# Mutational analysis of a nanobody against a molybdenum-pterin-binding protein

The target is a bacterial molybdenum-pterin-binding protein, or one domain of it: MIEAKISFINSHEGINLIEFTNEIQKFYMLSLELDENIKIHQKVNLSFKSTECLIHKERLNTSFINEFYVKIEAIFQGKIITIVRVKNEFCIFEAQISTKAFNNLNLTTNECIYVYINPSSLFIKEYLC

The starting nanobody, numbered sequentially along the chain, is: QVQLQESGGGLVQAGGSLRLSCTASGRTSSIYEMGWFRQAPGKDREFVAAIILKKGLTDNAGSVKGRFTISRDNAKNTVYLQMNSLKPEDTAVYYCAAEEDPDGFSLPEWDYWGQGTQVTVSS

The predicted pose of the binder on its target:
């Protein structure tokens, strides 16, 4: 989960791209709704589902523009599902992927990787004072 | 309001086995993960193994992989550390730890700790 604040709102015909910053990087959420609490400088906690993570060892130029450079802290490998716990200086989260995909990626603990989140998958978990 | 109680430590010969137990009590329904750490004299506490309770998925430190196995009995609110092929280097105080659901918060921290159980491996 990521503490950030709203830094820009780009709206057109009811479609909104909301930009957040945590002073290290920016984040983008696509929304078809604007809550009255969505305003410049509003502090929030951002989140996403562990099943919505795209993982790659190398940096990608992709439509999933929320990029996280993270270190693998733990790997919980099951027969069908593998949970990869990752961390950097401002966040820690889990990515749930198929064990087939995990094996194909050849991931190891302490390795640094990239995780990508679609703007449509990023959401405001809570508003902060 | 979770209390953790370790048991099963003791003295064992090199090459031997021990099984540690950790029983959780109190508000145990909020526990997401349980694990084992150890601290040898004059050294920092180090991670040994962890298990995600509901899914049963495990992680082991490289130094104990293939020798130690963490497991669970959710009905008893208990996790176990089966330690095989013990070496004198495994001598330490072993601590049980638990982490509540990390949902909604910054960095996960191990929220609860047991008092530890001594494991001594003689050569």
């Amino acid at each position: 989960m990521i503490e950030a604040k709203i830094s820009f709102i780009n709206s057109h015909e009811g479609i909104n791209l909301i930009e957040f910053t945590n002073e290290i990087q920016k984040f983008y959420m696509l929304s078809l709704e604007l809550d009255e609490n969505i305003k410049i400088h509003q502090k929030v906690n951002l989140s996403f589902k562990s099943t919505e993570c795209l993982i790659h060892k190398e940096r990608l130029n992709t439509s999933f523009i929320n990029e996280f450079y993270v270190k693998i802290e733990a790997i919980f490998q099951g027969k069908i599902i593998t949970i990869v716990r990752v961390k950097n200086e401002f966040c820690i989260f889990e990515a749930q992927i198929s064990t087939k995909a995990f094996n194909n990626l050849n991931l190891t603990t302490n390795e640094c990787i990239y995780v990508y989140i679609n703007p449509s998958s990023l959401f405001i978990k809570e508003y902060l004072c | 309001q979770v209390q953790l109680q370790e048991s099963g430590g003791g003295l064992v010969q090199a090459g031997g086995s021990l099984r540690l137990s950790c029983t959780a009590s109190g508000r145990t329904s909020s526990i997401y993960e349980m694990g084992w750490f150890r601290q040898a004299p004059g050294k920092d506490r180090e991670f040994v193994a962890a298990i995600i309770l509901k899914k049963g998925l495990t992680d082991n430190a490289g130094s104990v992989k293939g020798r130690f196995t963490i497991s669970r009995d959710n009905a008893k609110n208990t996790v176990y550390l089966q330690m095989n092929s013990l070496k004198p280097e495994d001598t330490a105080v072993y601590y049980c730890a638990a982490e509540e659901d990390p949902d909604g918060f910054s960095l996960p921290e191990w929220d609860y700790w047991g008092q530890g159980t001594q494991v001594t491996v003689s050569s």

All structures and binding effects described here come from computation rather than measurement.

## Contacts across the three binding loops

D59L probably makes no difference to binding. In the binder's CDR2, aspartate and leucine both rest against target Phe76, which suggests that this contact does not depend on charge. The starting design remains the baseline, the best design so far, from which each candidate is made.

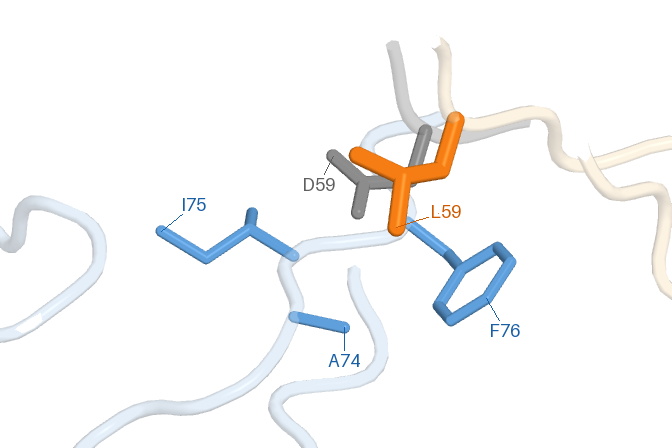
D59L beside target Ala74, Ile75 and Phe76, with the old side chain in gray, the new one in orange and target residues in blue. These views use one predicted model apiece and draw its polar contacts as dashes; the text follows the consensus of the predictions, so the two can differ.

When Y32K is introduced, the predicted complex is weaker. Tyr32 in CDR1 lies against target Glu94 and hydrogen-bonds to it, whereas the mutant cannot be placed reliably. Lysine could in principle pair with glutamate, but its charge apparently does not replace the ring and hydroxyl.

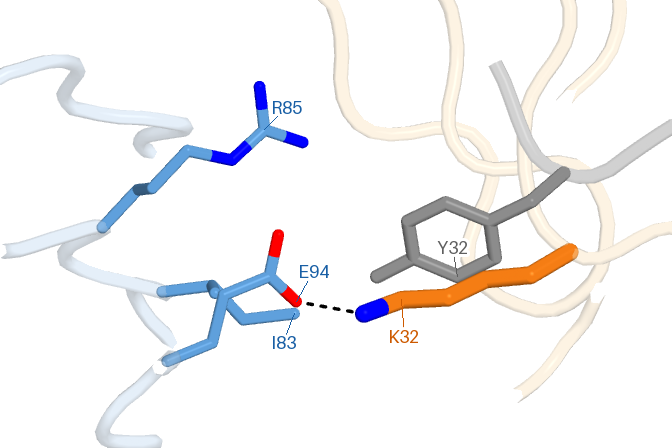
Y32K with target Ile83, Arg85 and Glu94.

For D103P, the computed verdict is a loss. Asp103 in CDR3 forms a salt bridge with target Lys125. Proline removes the charge and restricts the backbone, and either change may explain why this candidate has no well-defined binding mode.

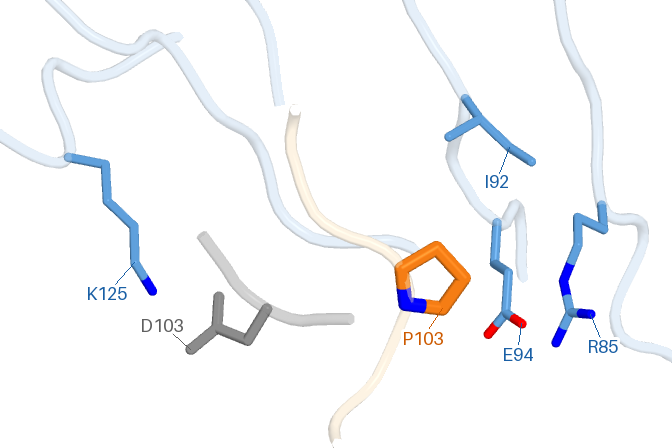
D103P laid onto the baseline pose, with target Arg85, Ile92, Glu94 and Lys125.

Introduced into the baseline, D59R/D103Y/G104F/F105L produces a predicted loss in binding. It replaces Asp59, which lies on target Phe76, and the acidic partner of target Lys125. It also alters Gly104, which has no persistent contact, and Phe105, which grazes target Met1. The resulting pose is uncertain, and although the missing salt bridge is a plausible cause, no mutation can be singled out.

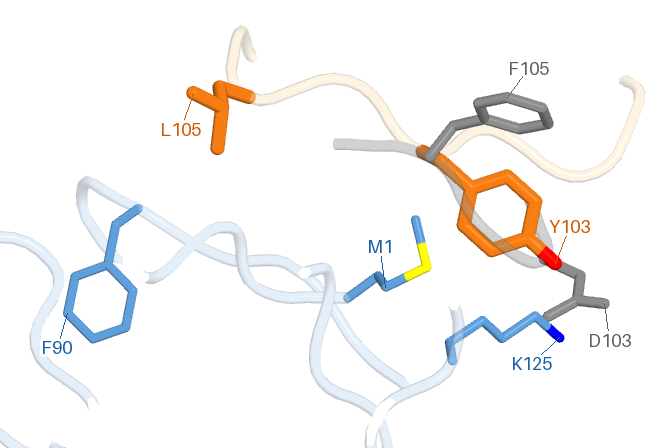
F105L and D103Y laid onto the baseline pose, with target Met1, Phe90 and Lys125.

L57M probably impairs binding. Leu57 in CDR2 sits on the hydrophobic target residues Phe76 and Ile83, while the methionine variant finds no dependable placement. Both side chains are nonpolar, so leucine's branched shape may be what matters.

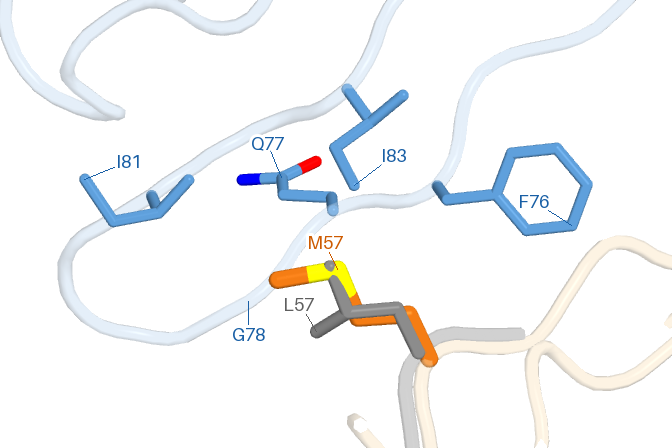
L57M near target Phe76, Ile81 and Ile83.

When P108D is introduced, the modelled complex is tighter, and this candidate becomes the baseline. Pro108 in CDR3 leans on target Ile92, whereas Asp108 has no consistent partner in this structure. The contacts do not explain the gain.

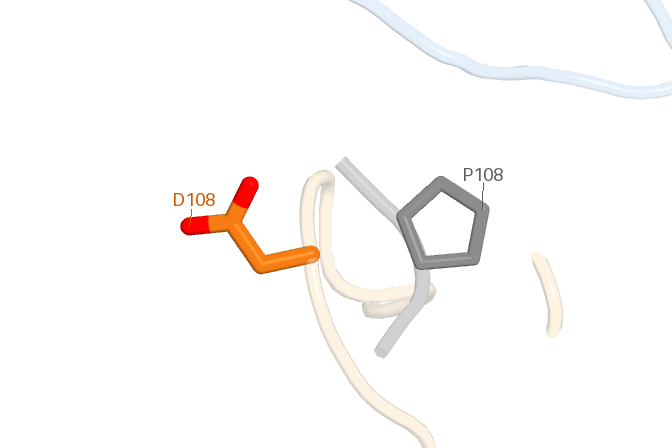
P108D with the earlier binder laid onto the new pose and no target residue near enough to draw.

## The surface around target Phe76 and Glu94

For Y32R/L57Y/D101S/D103N, the computed verdict is a large loss. Binder Asp101 has no lasting contact, but Tyr32 engages target Glu94, Leu57 covers target Phe76 and Ile83, and Asp103 now bonds to target Ser47 as well as Lys125. No reliable pose emerges, plausibly because contacts in all three loops are disturbed at once.

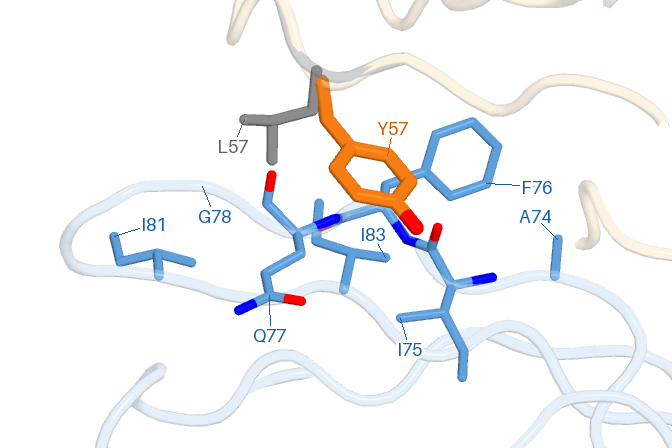
L57Y laid onto the baseline pose, near target Phe76, Ile81 and Ile83.

Introduced into the baseline, Y32K/I52H/D59T/D101Y produces a large predicted loss. Besides repeating the unfavorable Y32K, it puts a polar histidine where Ile52 meets target Phe76 and Ile83. Binder Asp59, also on that phenylalanine, and the unengaged Asp101 change too. The binding mode is unresolved, and the individual effects cannot be separated.

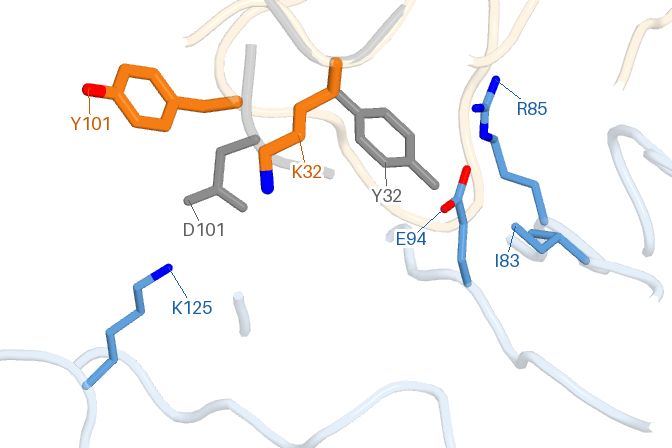
Y32K and D101Y laid onto the baseline pose, with target Ile83, Arg85, Glu94 and Lys125.

L57F probably impairs binding severely. The fit of Leu57 against target Phe76 and Ile83 gives way to an uncertain pose. Together with L57M, this suggests that the patch selects for size and shape as well as hydrophobicity.

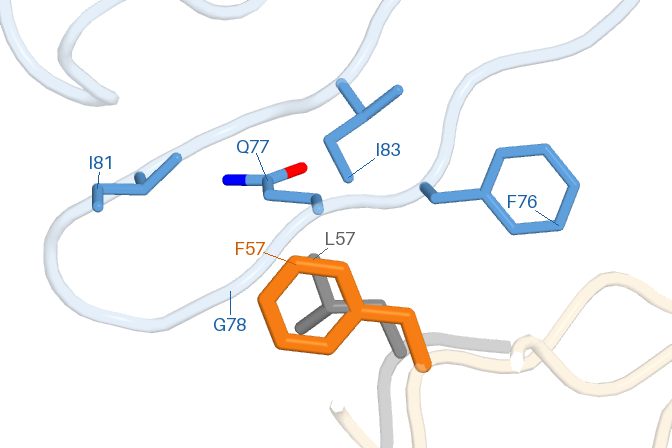
L57F near target Phe76, Ile81 and Ile83.

## The target strand at Ile92 and the margin of CDR2

When S106M is introduced, the predicted complex is tighter, and the mutation joins P108D in the baseline. Ser106 in CDR3 only brushes target Ile92. Methionine lies across target Arg85, Ile92 and Glu94, and its backbone hydrogen-bonds to that of Ile92. Binder Leu107 loses its contact with this isoleucine, while binder Phe105 settles onto target Met1, Ile2 and Ser47. The longer nonpolar side chain appears to help seat the loop along the strand.

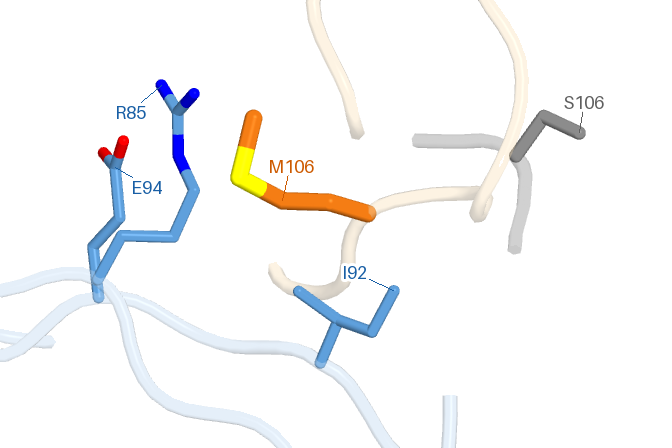
S106M with target Arg85, Ile92 and Glu94, the earlier binder laid onto the new pose.

For T58N, the computed verdict is a loss. Thr58 in CDR2 skims target Ile75, Phe76 and Gln77, and asparagine stays marginally in touch with Ile75 and Phe76. So small a change in contacts does not account for the result.

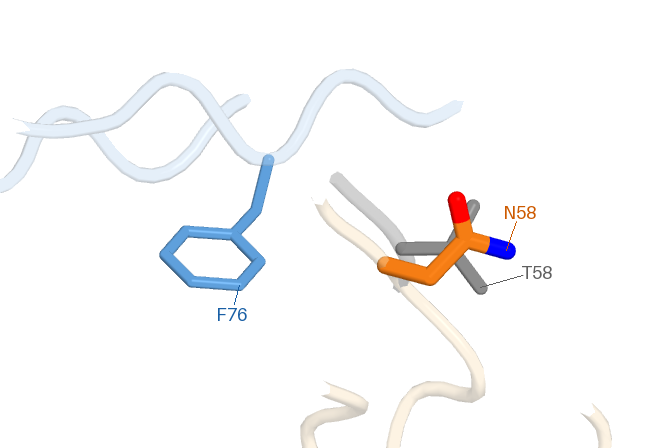
T58N beside target Phe76.

## CDR3, the target's amino terminus and target Arg85

Introduced into the baseline, F105Y produces a large predicted loss. Phe105 nestles among target Met1, Ile2, Ser47, Phe48, Cys91 and Phe93. Tyr105 gains hydrogen bonds to the backbone of Met1 and Ile2 but loses Phe48 and Cys91, and binder Met106 no longer rests on target Arg85 and Glu94. Accommodating a hydroxyl in this largely nonpolar site seems to cost more in packing than the new bonds return.

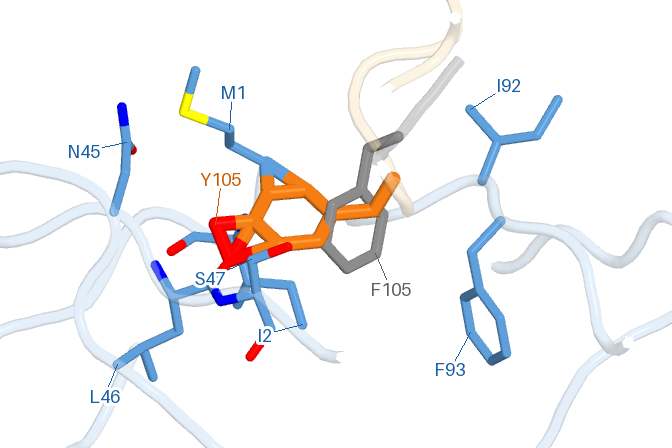
F105Y among target Met1, Ile2, Ser47 and Phe93.

E33A/M106S/D108L/W110Y probably impairs binding greatly. The binder shifts, and its salt bridges from Glu33 to target Arg85 and from Asp108 to target Lys87, both present in the current baseline, disappear. Ser106 lies on target Phe48 and Ser50, with backbone hydrogen bonds to Phe48 and Glu94. Residue 108 moves from target Ile92 to Glu94, and Tyr110 just reaches target Arg85, which now pairs with binder Glu99. Binder Phe105 loses target Ile2, Phe48 and Cys91, so the new contacts apparently fail to compensate for an unseated CDR3.

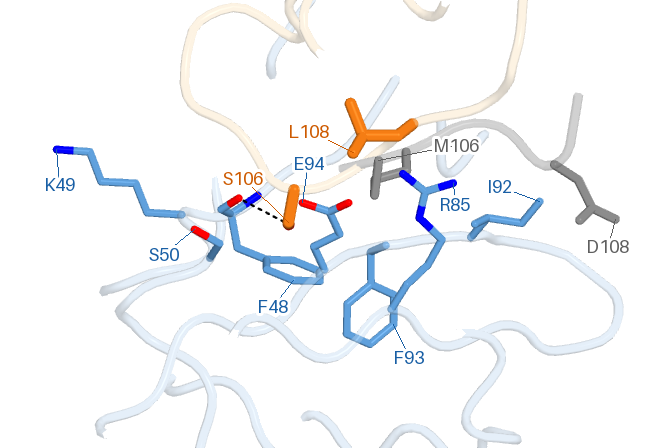
M106S and D108L with target Phe48, Ser50, Arg85, Ile92 and Glu94, the earlier binder laid onto the new pose.

When E33A/D101N/P102R/E109D is introduced, the modelled complex is much tighter, and all four mutations enter the baseline. Ala33 gives up the salt bridge to target Arg85, and binder Glu99 again takes it over. Binder Gly104 gains a backbone hydrogen bond with target Glu94. Of the previously unengaged positions, Asn101 lightly touches that glutamate, while Arg102 and Asp109 still lack stable partners. The benefit may therefore come indirectly, through a better arrangement of CDR3, but it cannot be assigned to any one mutation.

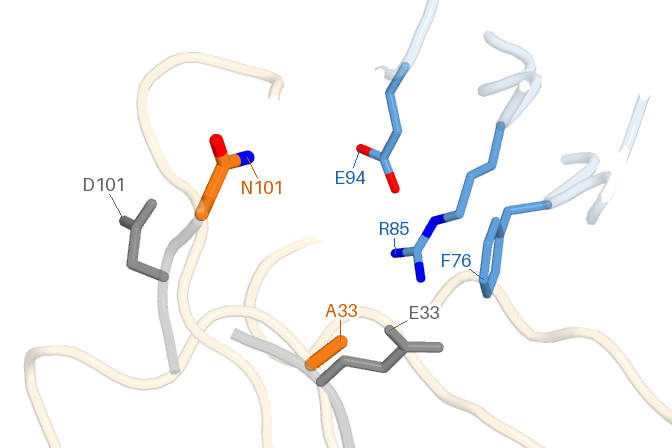
E33A and D101N with target Phe76, Arg85 and Glu94.

## Target Lys87 and the nonpolar patches

For D108Y, the computed verdict is a loss. Binder Asp108 pairs with target Lys87 and rests on Ile92, whereas tyrosine keeps only a glancing contact with Ile92. A small acidic residue seems better suited to this position beside a positive charge.

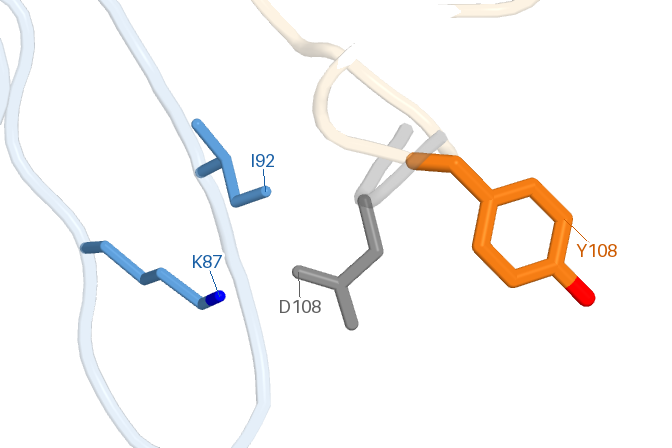
D108Y with target Lys87 and Ile92.

Introduced into the baseline, I52F produces a large predicted loss. Ile52 fits against target Phe76 and Ile83, and the phenylalanine variant cannot be positioned with confidence. As at binder position 57, a ring may be too bulky or too flat for the available space.

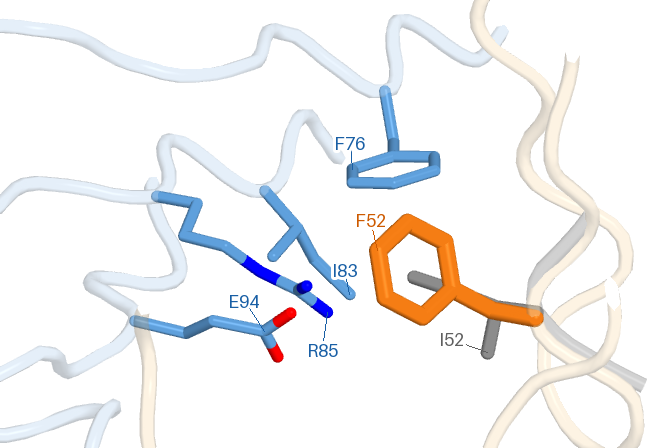
I52F laid onto the baseline pose, with target Phe76, Ile83, Arg85 and Glu94.

L57V/D59V/E99W/D108F probably weakens binding sharply. It shortens Leu57, now touching target Phe76, Ile81 and Ile83, and replaces Asp59, which lies on target Ala74 and Phe76. It also substitutes aromatic residues for the acidic partners of target Arg85 and Lys87. No convincing pose remains, and both poorer packing and lost charge pairing may contribute.

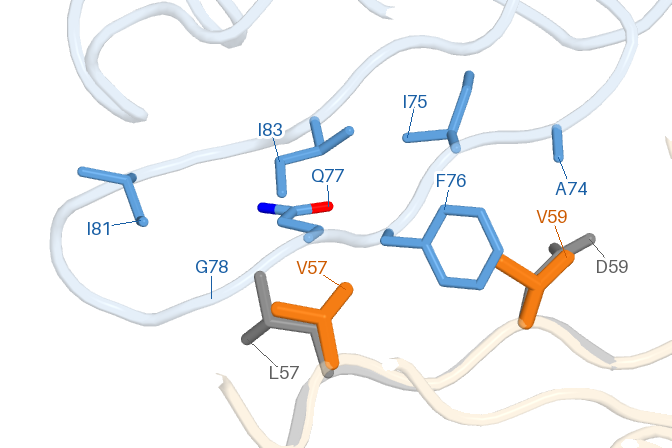
L57V and D59V laid onto the baseline pose, near target Ala74, Phe76, Ile81 and Ile83.

When M106L is introduced, predicted binding is essentially no different, and the baseline keeps methionine. Leucine preserves the contacts with target Arg85, Ile92 and Glu94 and the backbone hydrogen bond to Ile92. This position appears to accept either nonpolar shape.

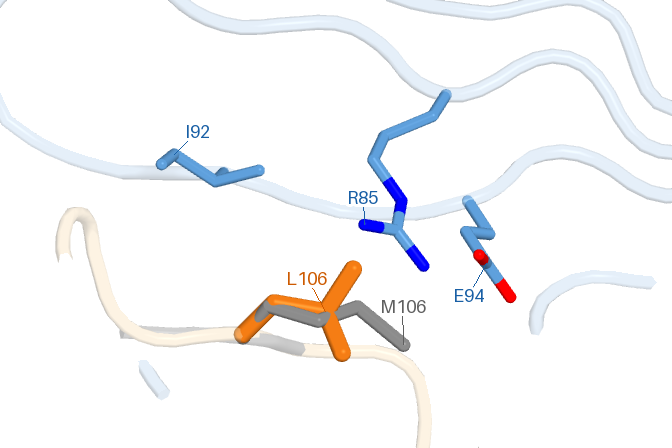
M106L with target Arg85, Ile92 and Glu94.

## The interface as a whole

The best design carries E33A/D101N/P102R/S106M/P108D/E109D. It has a confidently modelled interface and is predicted to bind far better than the starting nanobody.

Its sequence is: QVQLQESGGGLVQAGGSLRLSCTASGRTSSIYAMGWFRQAPGKDREFVAAIILKKGLTDNAGSVKGRFTISRDNAKNTVYLQMNSLKPEDTAVYYCAAEENRDGFMLDDWDYWGQGTQVTVSS

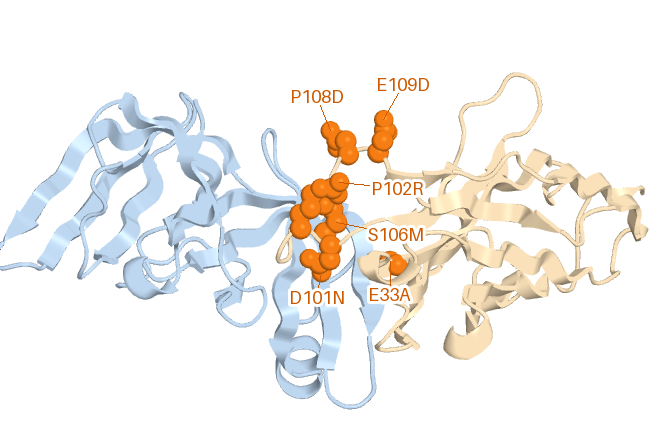
The whole final complex, with the target in pale blue, the binder in pale orange and side chains that differ from the start as orange spheres.

The predictions favor a binder whose CDR3 pairs its backbone with the target strand, through Gly104 to target Glu94 and residue 106 to target Ile92. They favor methionine or leucine at 106, and phenylalanine at 105 in the largely nonpolar site by the target's amino terminus. In CDR2, the branched aliphatic Ile52 and Leu57 suit the patch around target Phe76 and Ile83, supported by binder Ala50, Lys55 and residue 59, where aspartate and leucine fare alike.

Around these nonpolar contacts, the favored design keeps Tyr32 on target Glu94 and places acidic residues at 99, 103 and 108, opposite target Arg85, Lys125 and Lys87, respectively. The predictions argue against leaving those basic residues unpaired, putting lysine at 32 or asparagine at 58, adding a hydroxyl to the ring at 105, or using methionine at 57 or aromatic rings at 52 and 57.